Biochemist: The target is the bacterial UPF0102 protein NCTC12388_03338: MTQEKGRVAEEKALAYLTKQRLKLVMKNYHCRFGEIDLIMNDSNYLVFIEVRSRASNQFGGGISSVTYTKRQKILKTAGCFLLEHQKYNQFALRFDVVSIDGKSASISWIKDAFGTDY

The starting nanobody, numbered sequentially along its chain, is: QLQLVESGGGLVQPGGSLRLSCEASGFDLSKNLAGWYRQAPGKQRELVAVINSGGSTDMADSVKGRFTISRDNAKNTVYLQMNSLRPEDTAIYYCAAIVRIPGGWSFYWGKGTPVTVSS

The two are predicted to dock like this:
Amino acid sequence: MTQEKGRVAEEKALAYLTKQRLKLVMKNYHCRFGEIDLIMNDSNYLVFIEVRSRASNQFGGGISSVTYTKRQKILKTAGCFLLEHQKYNQFALRFDVVSIDGKSASISWIKDAFGTDY
Amino acid sequence: QLQLVESGGGLVQPGGSLRLSCEASGFDLSKNLAGWYRQAPGKQRELVAVINSGGSTDMADSVKGRFTISRDNAKNTVYLQMNSLRPEDTAIYYCAAIVRIPGGWSFYWGKGTPVTVSS
């Protein structure tokens, strides 16, 4: 159930971002340190995207809930990806959050949501 | 302008030790995720160790208990202390960081420092 809702949210995020002219690079990338839901190309950016789904009755908790631990896992996992795919070494990088309301299906896209600093 | 320069590699016997250094220029390593990667002949690069801005570290399973990553903020330098070296540790070791730039982040790594573990 939770995995199916996560897949639905990821597919909605992918469709939304594709309409925003981002190009898919990879879905559900995994390495020993963690996972990244979507990796997409936005012009000269390689964008690592965390997809969040929230219940509509829990306002204010969705986007800001990417924890320090989760951010660190995403950053390490992005490093793994870049080592495996050296053609992206010259790209600027960005770490975005896409949050999808489970009831209304409204989408919130926060560009440059986090990085290596706190 | 932004550089990472590795040093300290060389030839060492099995069971020996080396200390690798990575000095950063043009940015502050203490505020960034930094790490060591290695590439053995004919293999893909693999993450060896990382240290985050808060000083928390993580190590590959293959080197836990033998390698230690540390940082000297005054020298803007990250170290990899490698003990109990084995032939399978033979690789080029790269320092890397994800660094803030205008409009985003960038992945930098140096040219690497070779380590050979051999009798």
């Amino acid at each position: 159930m939770t995995q199916e809702k996560g897949r639905v949210a990821e597919e909605k995020a992918l469709a939304y971002l594709t309409k925003q002219r981002l190009k898919l690079v990879m879905k559900n990338y995994h390495c020993r340190f963690g996972e990244i839901d979507l990796i997409m190309n936005d012009s000269n950016y390689l964008v690592f995207i965390e997809v969040r789904s929230r219940a509509s009755n829990q306002f204010g908790g969705g986007i800001s809930s990417v924890t320090y631990t989760k951010r660190q896992k995403i950053l390490k996992t992005a490093g793994c990806f870049l080592l495996e795919h050296q053609k992206y070494n010259q790209f600027a990088l960005r770490f975005d959050v896409v949050s999808i309301d489970g009831k209304s299906a409204s989408i919130s896209w926060i560009k440059d949501a986090f990085g290596t600093d706190y | 302008q932004l550089q990472l320069v590795e040093s300290g590699g060389g030839l060492v016997q099995p069971g020996g030790s080396l200390r690798l250094s990575c000095e950063a220029s043009g940015f502050d390593l203490s505020k960034n995720l930094a790490g060591w990667y290695r590439q053995a002949p004919g293999k893909q690069r693999e993450l060896v160790a990382v240290i985050n801005s808060g000083g928390s570290t993580d190590m590959a399973d293959s080197v836990k208990g033998r390698f230690t990553i540390s940082r000297d903020n005054a020298k803007n330098t990250v170290y990899l202390q490698m003990n109990s070296l084995r032939p399978e540790d033979t690789a080029i070791y790269y320092c890397a960081a994800i660094v803030r730039i205008p409009g985003g982040w960038s992945f930098y790594w140096g040219k690497g420092t070779p380590v050979t573990v051999s009798s």

Structural biologist: All the structures and shifts in binding we discuss are computed predictions, not experimental observations.

Biochemist: What happens with Arg100Lys, Gly104Phe and Trp105Tyr in the nanobody's CDR3?

Structural biologist: Predicted affinity is much lower. In the starting sequence, Arg100 forms a salt bridge with target Asp112, while Trp105 pairs its backbone with target Leu93 and rests against Leu93, Phe95 and the Gly115 to Asp117 loop. The variant cannot be placed reliably, so its contacts are unknown.

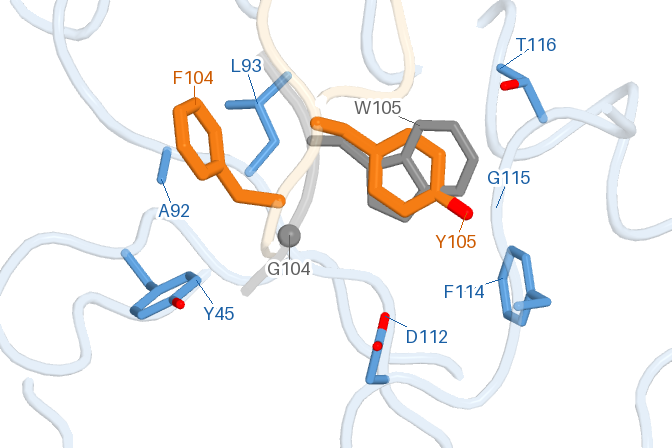
Trp105Tyr and Gly104Phe near target Tyr45, Leu93 and Thr116, with old side chains gray, new ones orange and target residues blue. Here and below, any dashes link polar atoms that lie close in one sampled model; a bond that most other predictions lack is treated as absent in the text.

Biochemist: How about Leu33Ser, Asp58Ile and Trp105Leu?

Structural biologist: They are expected to hurt badly. No dependable complex emerges, but isoleucine cannot keep Asp58's salt bridge to target Lys76, and serine offers little to replace Leu33's packing against target Leu75. Either might matter, as might the change at 105.

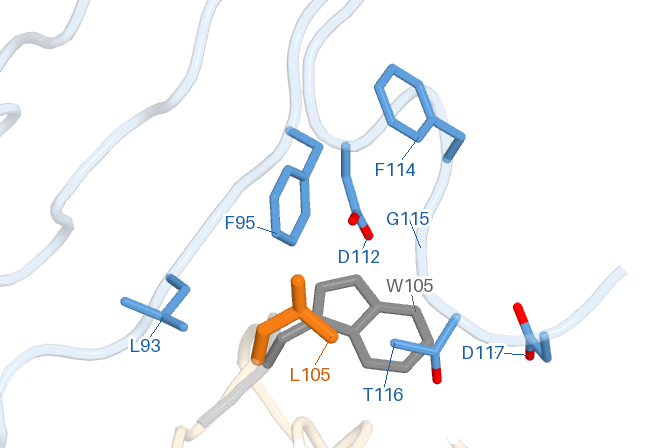
Trp105Leu laid onto the parent's pose, near target Leu93, Phe95 and Thr116.

Biochemist: And Lys31Arg in CDR1 with Gly103Ser in CDR3?

Structural biologist: Predicted binding is improved, and this becomes the parent sequence. The changed residues explain little: Arg31 only grazes target Tyr118, and Ser103 keeps the backbone hydrogen bond to target Tyr45. The benefit may lie elsewhere, as binder Asn52 settles against target Gln72 and binder Ile98 trades target Thr116 for the nonpolar Leu75 and Ala78.

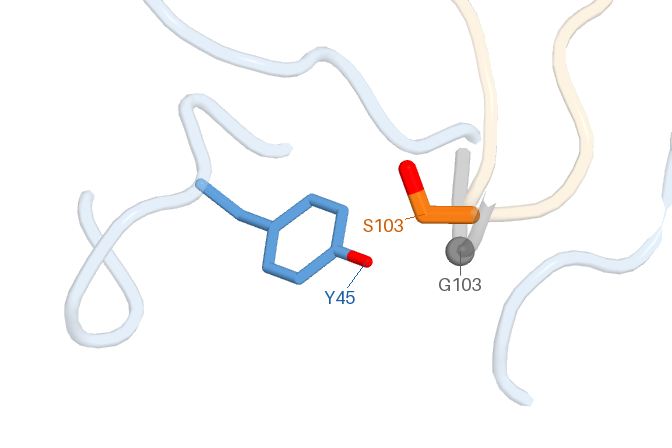
Gly103Ser beside target Tyr45.

Biochemist: What do Arg100Trp, Ser106Met and Phe107Ser do to that parent?

Structural biologist: The calculation strongly disfavors them. Tryptophan lacks the charge that pairs with target Asp112, and the ring lying against target Leu82 and Asn89 is gone too. Without a trustworthy structure, I cannot assign the blame.

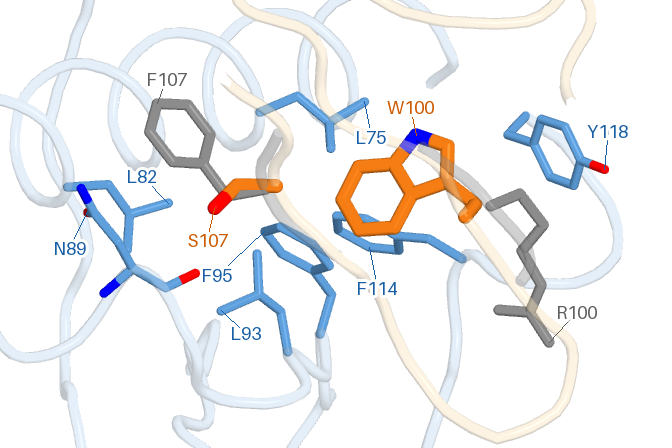
Arg100Trp and Phe107Ser overlaid on the parent's pose, with target Leu82, Asn89 and Phe114.

Biochemist: Suppose Phe107Ser comes with Ile98Tyr and Arg100Lys instead?

Structural biologist: That design is far inferior by the score, and its placement is uncertain. Tyrosine may be too large where Ile98 meets target Leu75 and Ala78. Lysine keeps the positive charge, but may not reproduce arginine's reach toward target Asp112.

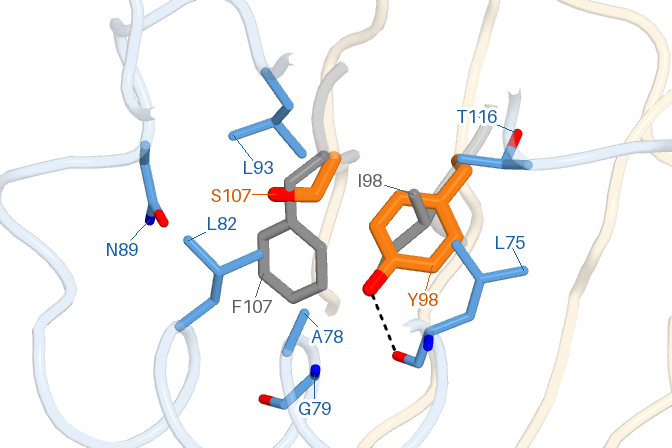
Ile98Tyr and Phe107Ser near target Leu75, Ala78 and Leu82.

Biochemist: What about Arg31Phe, plus Asn52Thr and Asp58Tyr in CDR2?

Structural biologist: Predicted binding is sharply reduced. Phe31 gains packing against target Tyr118, and Tyr58 hydrogen-bonds to target Arg32 while staying against Phe33. However, position 58 loses its salt bridge to target Lys76, and position 52 its hydrogen bond to target Gln72. Those polar pairings seem to outweigh the replacements.

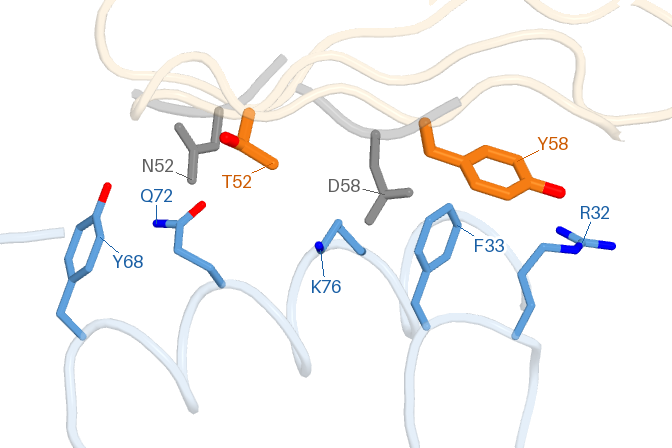
Asp58Tyr and Asn52Thr among target Arg32, Phe33, Gln72 and Lys76.

Biochemist: How do Arg31Ser, Arg100His and Phe107Gly fare?

Structural biologist: Predicted affinity is far lower, with no reliable binding arrangement. Histidine is shorter than arginine and mostly neutral, so it is probably a poor partner for target Asp112. Glycine at 107 could also loosen CDR3.

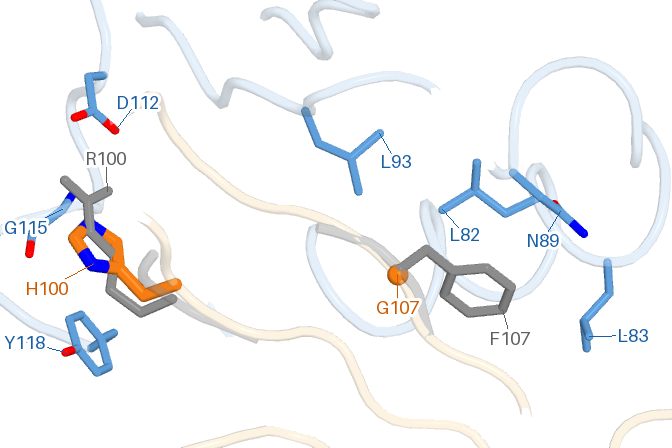
Arg100His and Phe107Gly superimposed on the parent's pose, near target Leu82, Asn89 and Asp112.

Biochemist: And Leu33Asp, Asp58Gly and Ser103Tyr?

Structural biologist: These are heavily disfavored by the calculation. The new geometry is unresolved, but the design puts a charge where leucine met target Leu75 and Lys76. It also removes the side chain at 58 that engaged target Phe33 and Lys76. Both are plausible costs.

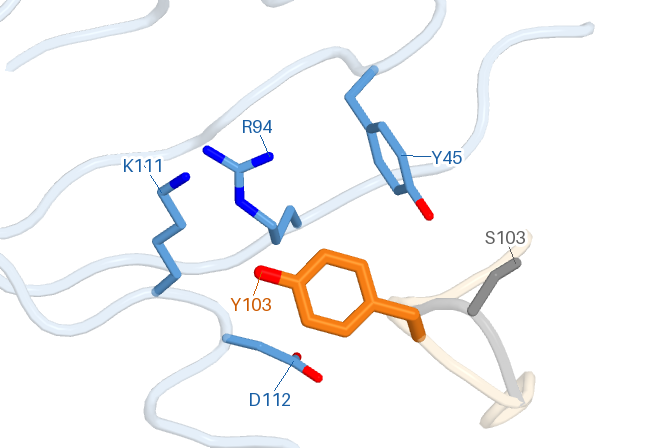
Ser103Tyr near target Tyr45, Arg94, Lys111 and Asp112.

Biochemist: What comes of Ser30Arg, Leu33Phe and Ser53Thr?

Structural biologist: They are expected to hurt. Locally, little differs: residue 30 has no stable target contact, Phe33 still meets target Leu75 and Lys76, and Thr53 keeps the hydrogen bond to target Tyr68. But framework Arg45 and Leu47 lose contact with target Gln86 and Leu83, respectively, so the larger ring may shift how the nanobody sits.

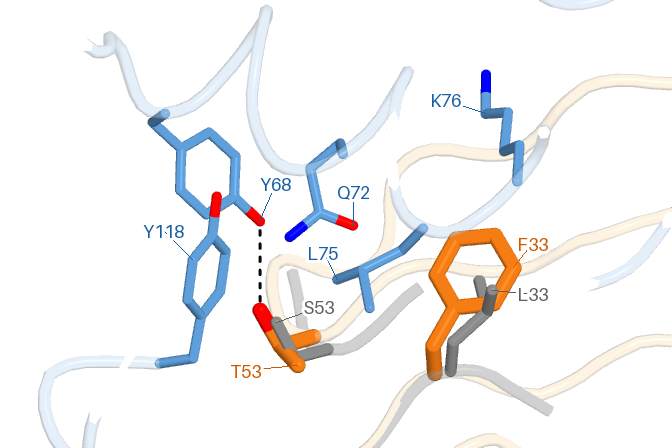
Leu33Phe and Ser53Thr beside target Tyr68, Leu75 and Lys76.

Biochemist: What about Ser103Gly, Trp105His and Phe107Ala?

Structural biologist: Predicted affinity is higher, and all three enter the parent sequence. His105 keeps the backbone pairing with target Leu93 and the packing against Leu93 and Phe95, and adds a hydrogen bond to the backbone of target Thr116. A compact, polar ring may suit this junction of nonpolar side chains and loop backbone. Ala107 gives up most of phenylalanine's contact, but binder Trp109 now reaches target Leu82. Gly103 retains the backbone bond to target Tyr45. No single change can take the credit.

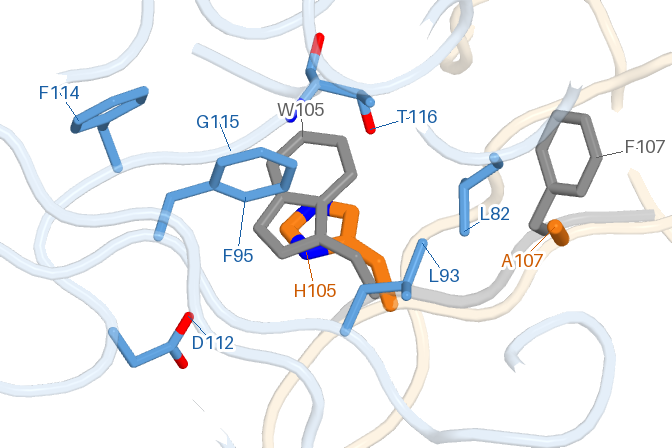
Trp105His and Phe107Ala with target Leu82, Leu93, Phe95 and Thr116.

Biochemist: From there, what do Leu33Ile, Ser56Lys and Ala107Gly give?

Structural biologist: A design that is much inferior by the score. Ile33 still lies against target Leu75, and Lys56 only brushes target Tyr68. Gly107 loses a light touch on target Leu82, and binder Trp109 leaves target Leu83. Poorer coverage of that helix may contribute, though these differences are modest for such a drop.

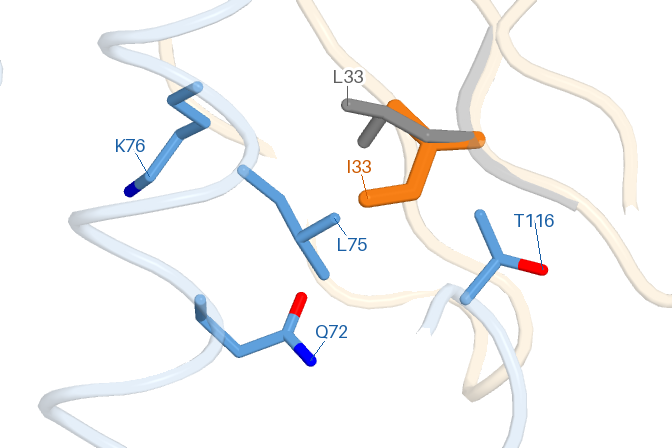
Leu33Ile near target Gln72, Leu75, Lys76 and Thr116.

Biochemist: And Leu33Tyr, Ser56Asn and Ile98Leu?

Structural biologist: Predicted binding is greatly reduced, which the contacts do not really explain. Tyr33 touches target Leu75 and Thr116, Leu98 stays against that threonine, and Asn56 gains a hydrogen bond to target Tyr68. Only framework Arg45's packing against target Gln86 disappears.

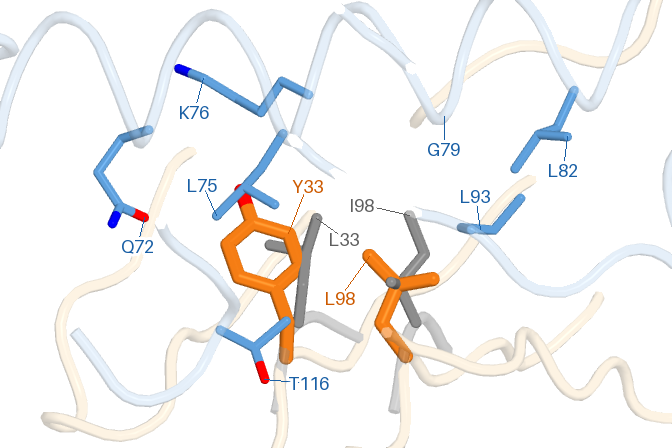
Ile98Leu and Leu33Tyr near target Leu75, Gly79 and Thr116.

Biochemist: What if Leu33Tyr and Ile98Leu come with Val50Phe?

Structural biologist: Predicted affinity is lower than the parent's, though less drastically. Tyr33 hydrogen-bonds to target Gln72, Leu98 adds target Phe95, and Phe50 rests against target Lys76 as valine did. Extra contacts again bring no advantage. The two shared changes are suspects, but neither appears alone.

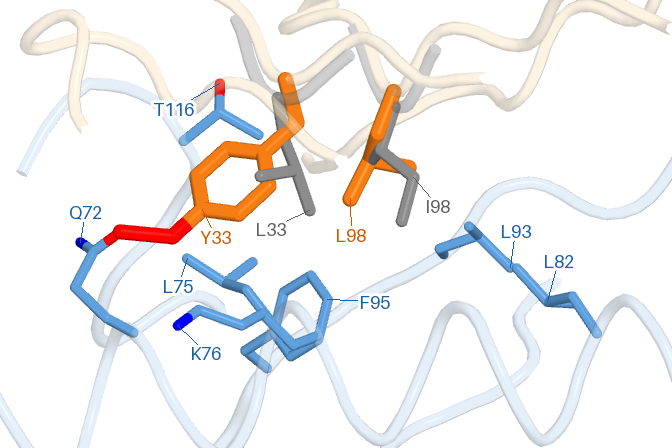
Ile98Leu and Leu33Tyr with target Gln72, Phe95 and Thr116.

Biochemist: How does the design with Asn52Val, Gly54Asp and Gly103Ala compare?

Structural biologist: It is strongly disfavored by the calculation. Asp54 gains a hydrogen bond to target Tyr68, and Ala103 preserves the backbone bond to target Tyr45. Val52, however, cannot make asparagine's hydrogen bonds to target Tyr68 and Gln72, suggesting that packing alone is a poor substitute there.

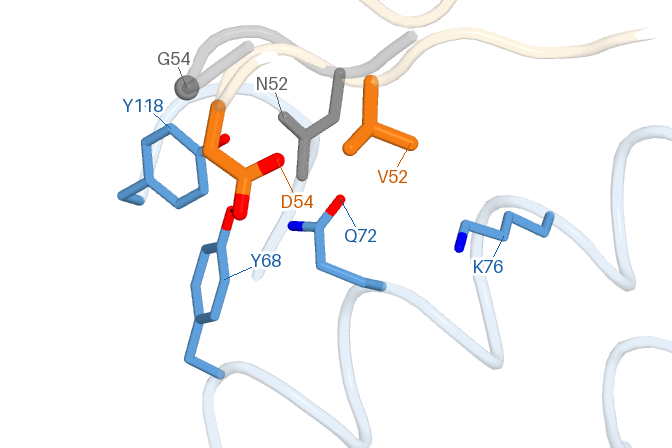
Asn52Val and Gly54Asp beside target Tyr68, Gln72 and Lys76.

Biochemist: What about Asn32Val, Arg100Asn and Ala107Ser?

Structural biologist: They are expected to hurt severely, and yield no credible complex. In the parent, Asn32 hydrogen-bonds to target Thr116, and Arg100 forms salt bridges with both target Asp112 and Asp117. A short, neutral asparagine probably serves that acidic pair poorly.

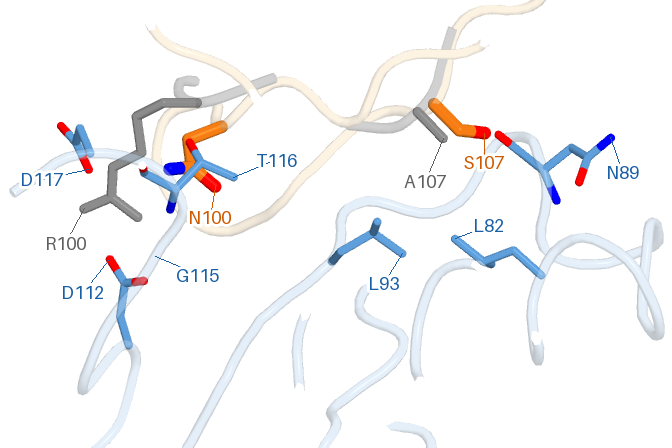
Arg100Asn and Ala107Ser laid onto the parent's pose, with target Leu82, Asp112 and Asp117.

Biochemist: And Asn32Ser, Val50Glu and Ser106Arg?

Structural biologist: This design is superior by the score and becomes the parent sequence. Where Ser106 merely skimmed target Leu93, the longer Arg106 hydrogen-bonds to the backbone of target Gln90. Binder Arg31 gains packing against target Asp117, and His105 another hydrogen bond to target Thr116. These gains may offset the losses: Ser32 drops the bond to target Thr116, Glu50 only grazes target Phe33 and Lys76, and some framework packing goes. Despite its charge, Glu50 shows no salt bridge.

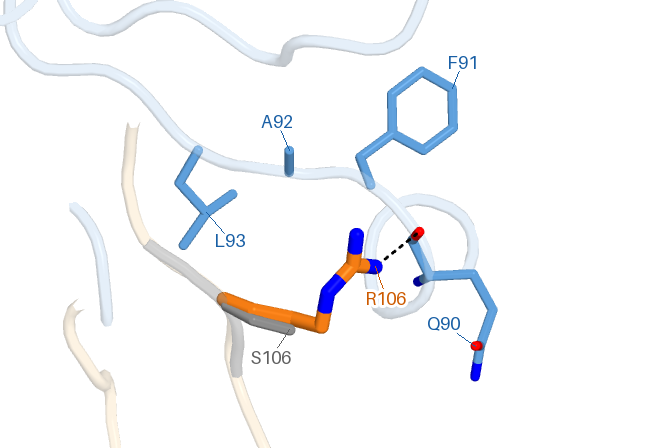
Ser106Arg near target Gln90, Phe91, Ala92 and Leu93.

Biochemist: What follows from Asn52Tyr, Gly104Met and Arg106Val?

Structural biologist: Much lower predicted affinity, with no well-defined placement. The side chains that hydrogen-bond to target Gln72 and Gln90 are both replaced. Methionine may also crowd the spot where Gly104 lies close to target Tyr45, Leu93 and Asp112.

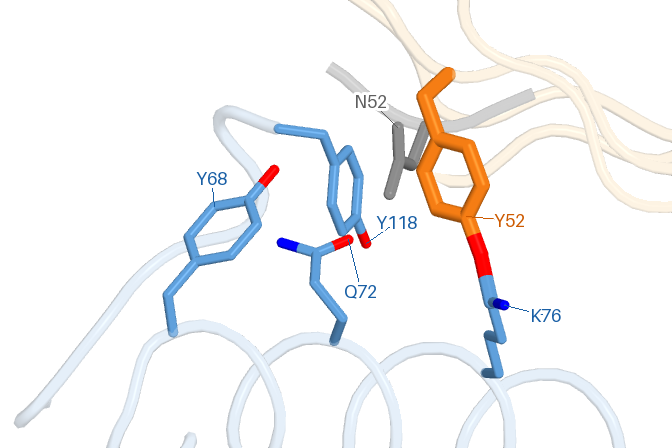
Asn52Tyr among target Tyr68, Gln72, Lys76 and Tyr118.

Biochemist: How about Arg31Met with the reversions Ser32Asn and Arg106Ser?

Structural biologist: Predicted binding is markedly reduced. Met31 loses arginine's backbone hydrogen bond to target Thr116 and its packing against Asp117, while Ser106 no longer reaches target Gln90. Asn32 does not recover its earlier hydrogen bond. One or both arginines probably matter.

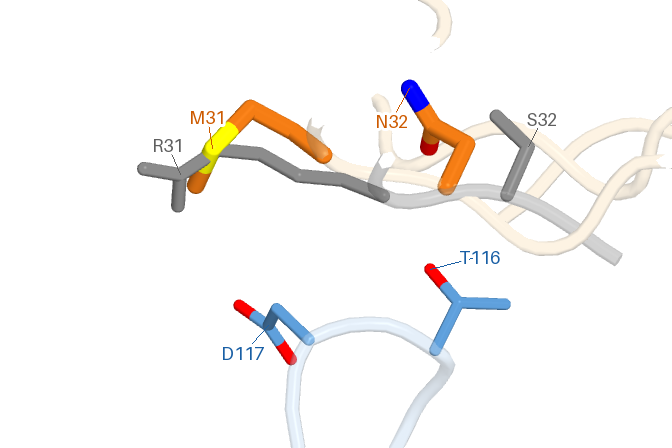
Arg31Met and Ser32Asn beside target Thr116 and Asp117.

Biochemist: And Glu50Ser with Asp58Ser?

Structural biologist: The calculation disfavors the pair. Ser58 makes a hydrogen bond to target Lys76 in place of the salt bridge and no longer leans on target Phe33, while Ser50 makes little contact. Removing both negative charges near that lysine is a likely cost.

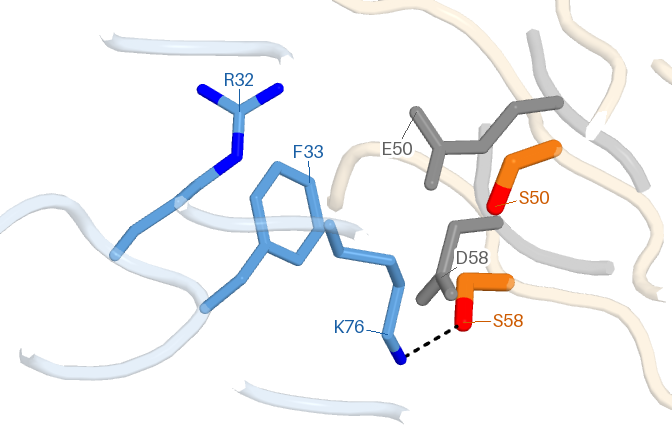
Asp58Ser and Glu50Ser near target Arg32, Phe33 and Lys76.

Biochemist: Which sequence comes out best overall?

Structural biologist: The one carrying Lys31Arg, Asn32Ser, Val50Glu, Trp105His, Ser106Arg and Phe107Ala, with position 103 back at glycine. Its predicted affinity is far higher than the starting sequence's, and its interface is modelled with confidence: QLQLVESGGGLVQPGGSLRLSCEASGFDLSRSLAGWYRQAPGKQRELVAEINSGGSTDMADSVKGRFTISRDNAKNTVYLQMNSLRPEDTAIYYCAAIVRIPGGHRAYWGKGTPVTVSS

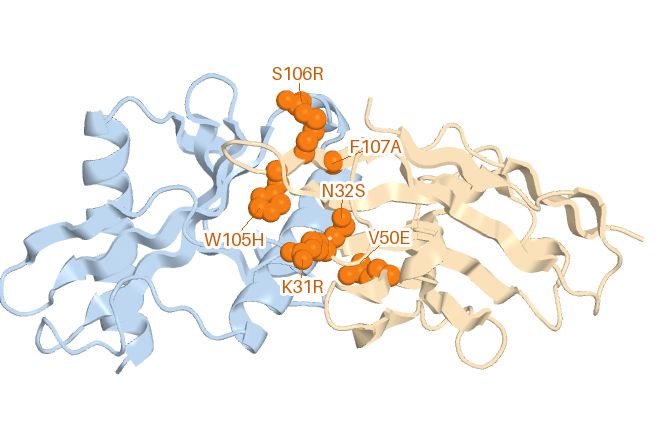
The whole final complex, with the target pale blue, the binder pale orange and side chains that differ from the start as orange spheres.

Biochemist: So what does this target want from a binder?

Structural biologist: The changes come in groups, so preferences at single positions are inferences. In CDR3, the predictions favor arginine at 100 for target Asp112 and Asp117, histidine at 105 to lie against target Leu93 and Phe95 while hydrogen-bonding to Thr116, and arginine at 106 to reach the backbone of target Gln90. Alongside these, they favor a small residue at 103, glycine at 104 and alanine at 107.

Elsewhere, they favor Arg31 against target Asp117, Leu33 on target Leu75, Ile98 on target Thr116, the Asn52 amide for target Gln72, and the Asp58 carboxylate for target Lys76. Framework Tyr37, Arg45 and Trp109 cover target Leu83, and Leu47 covers target Phe33, though none of those four is varied.

The predictions disfavor designs that replace Arg100, Asn52 or Asp58, put bulk at 104, place serine or glycine at 107, or swap Leu33 for a polar, aromatic or differently branched residue. They generally favor preserving the matched charges and hydrogen bonds over adding contact with larger hydrophobic side chains.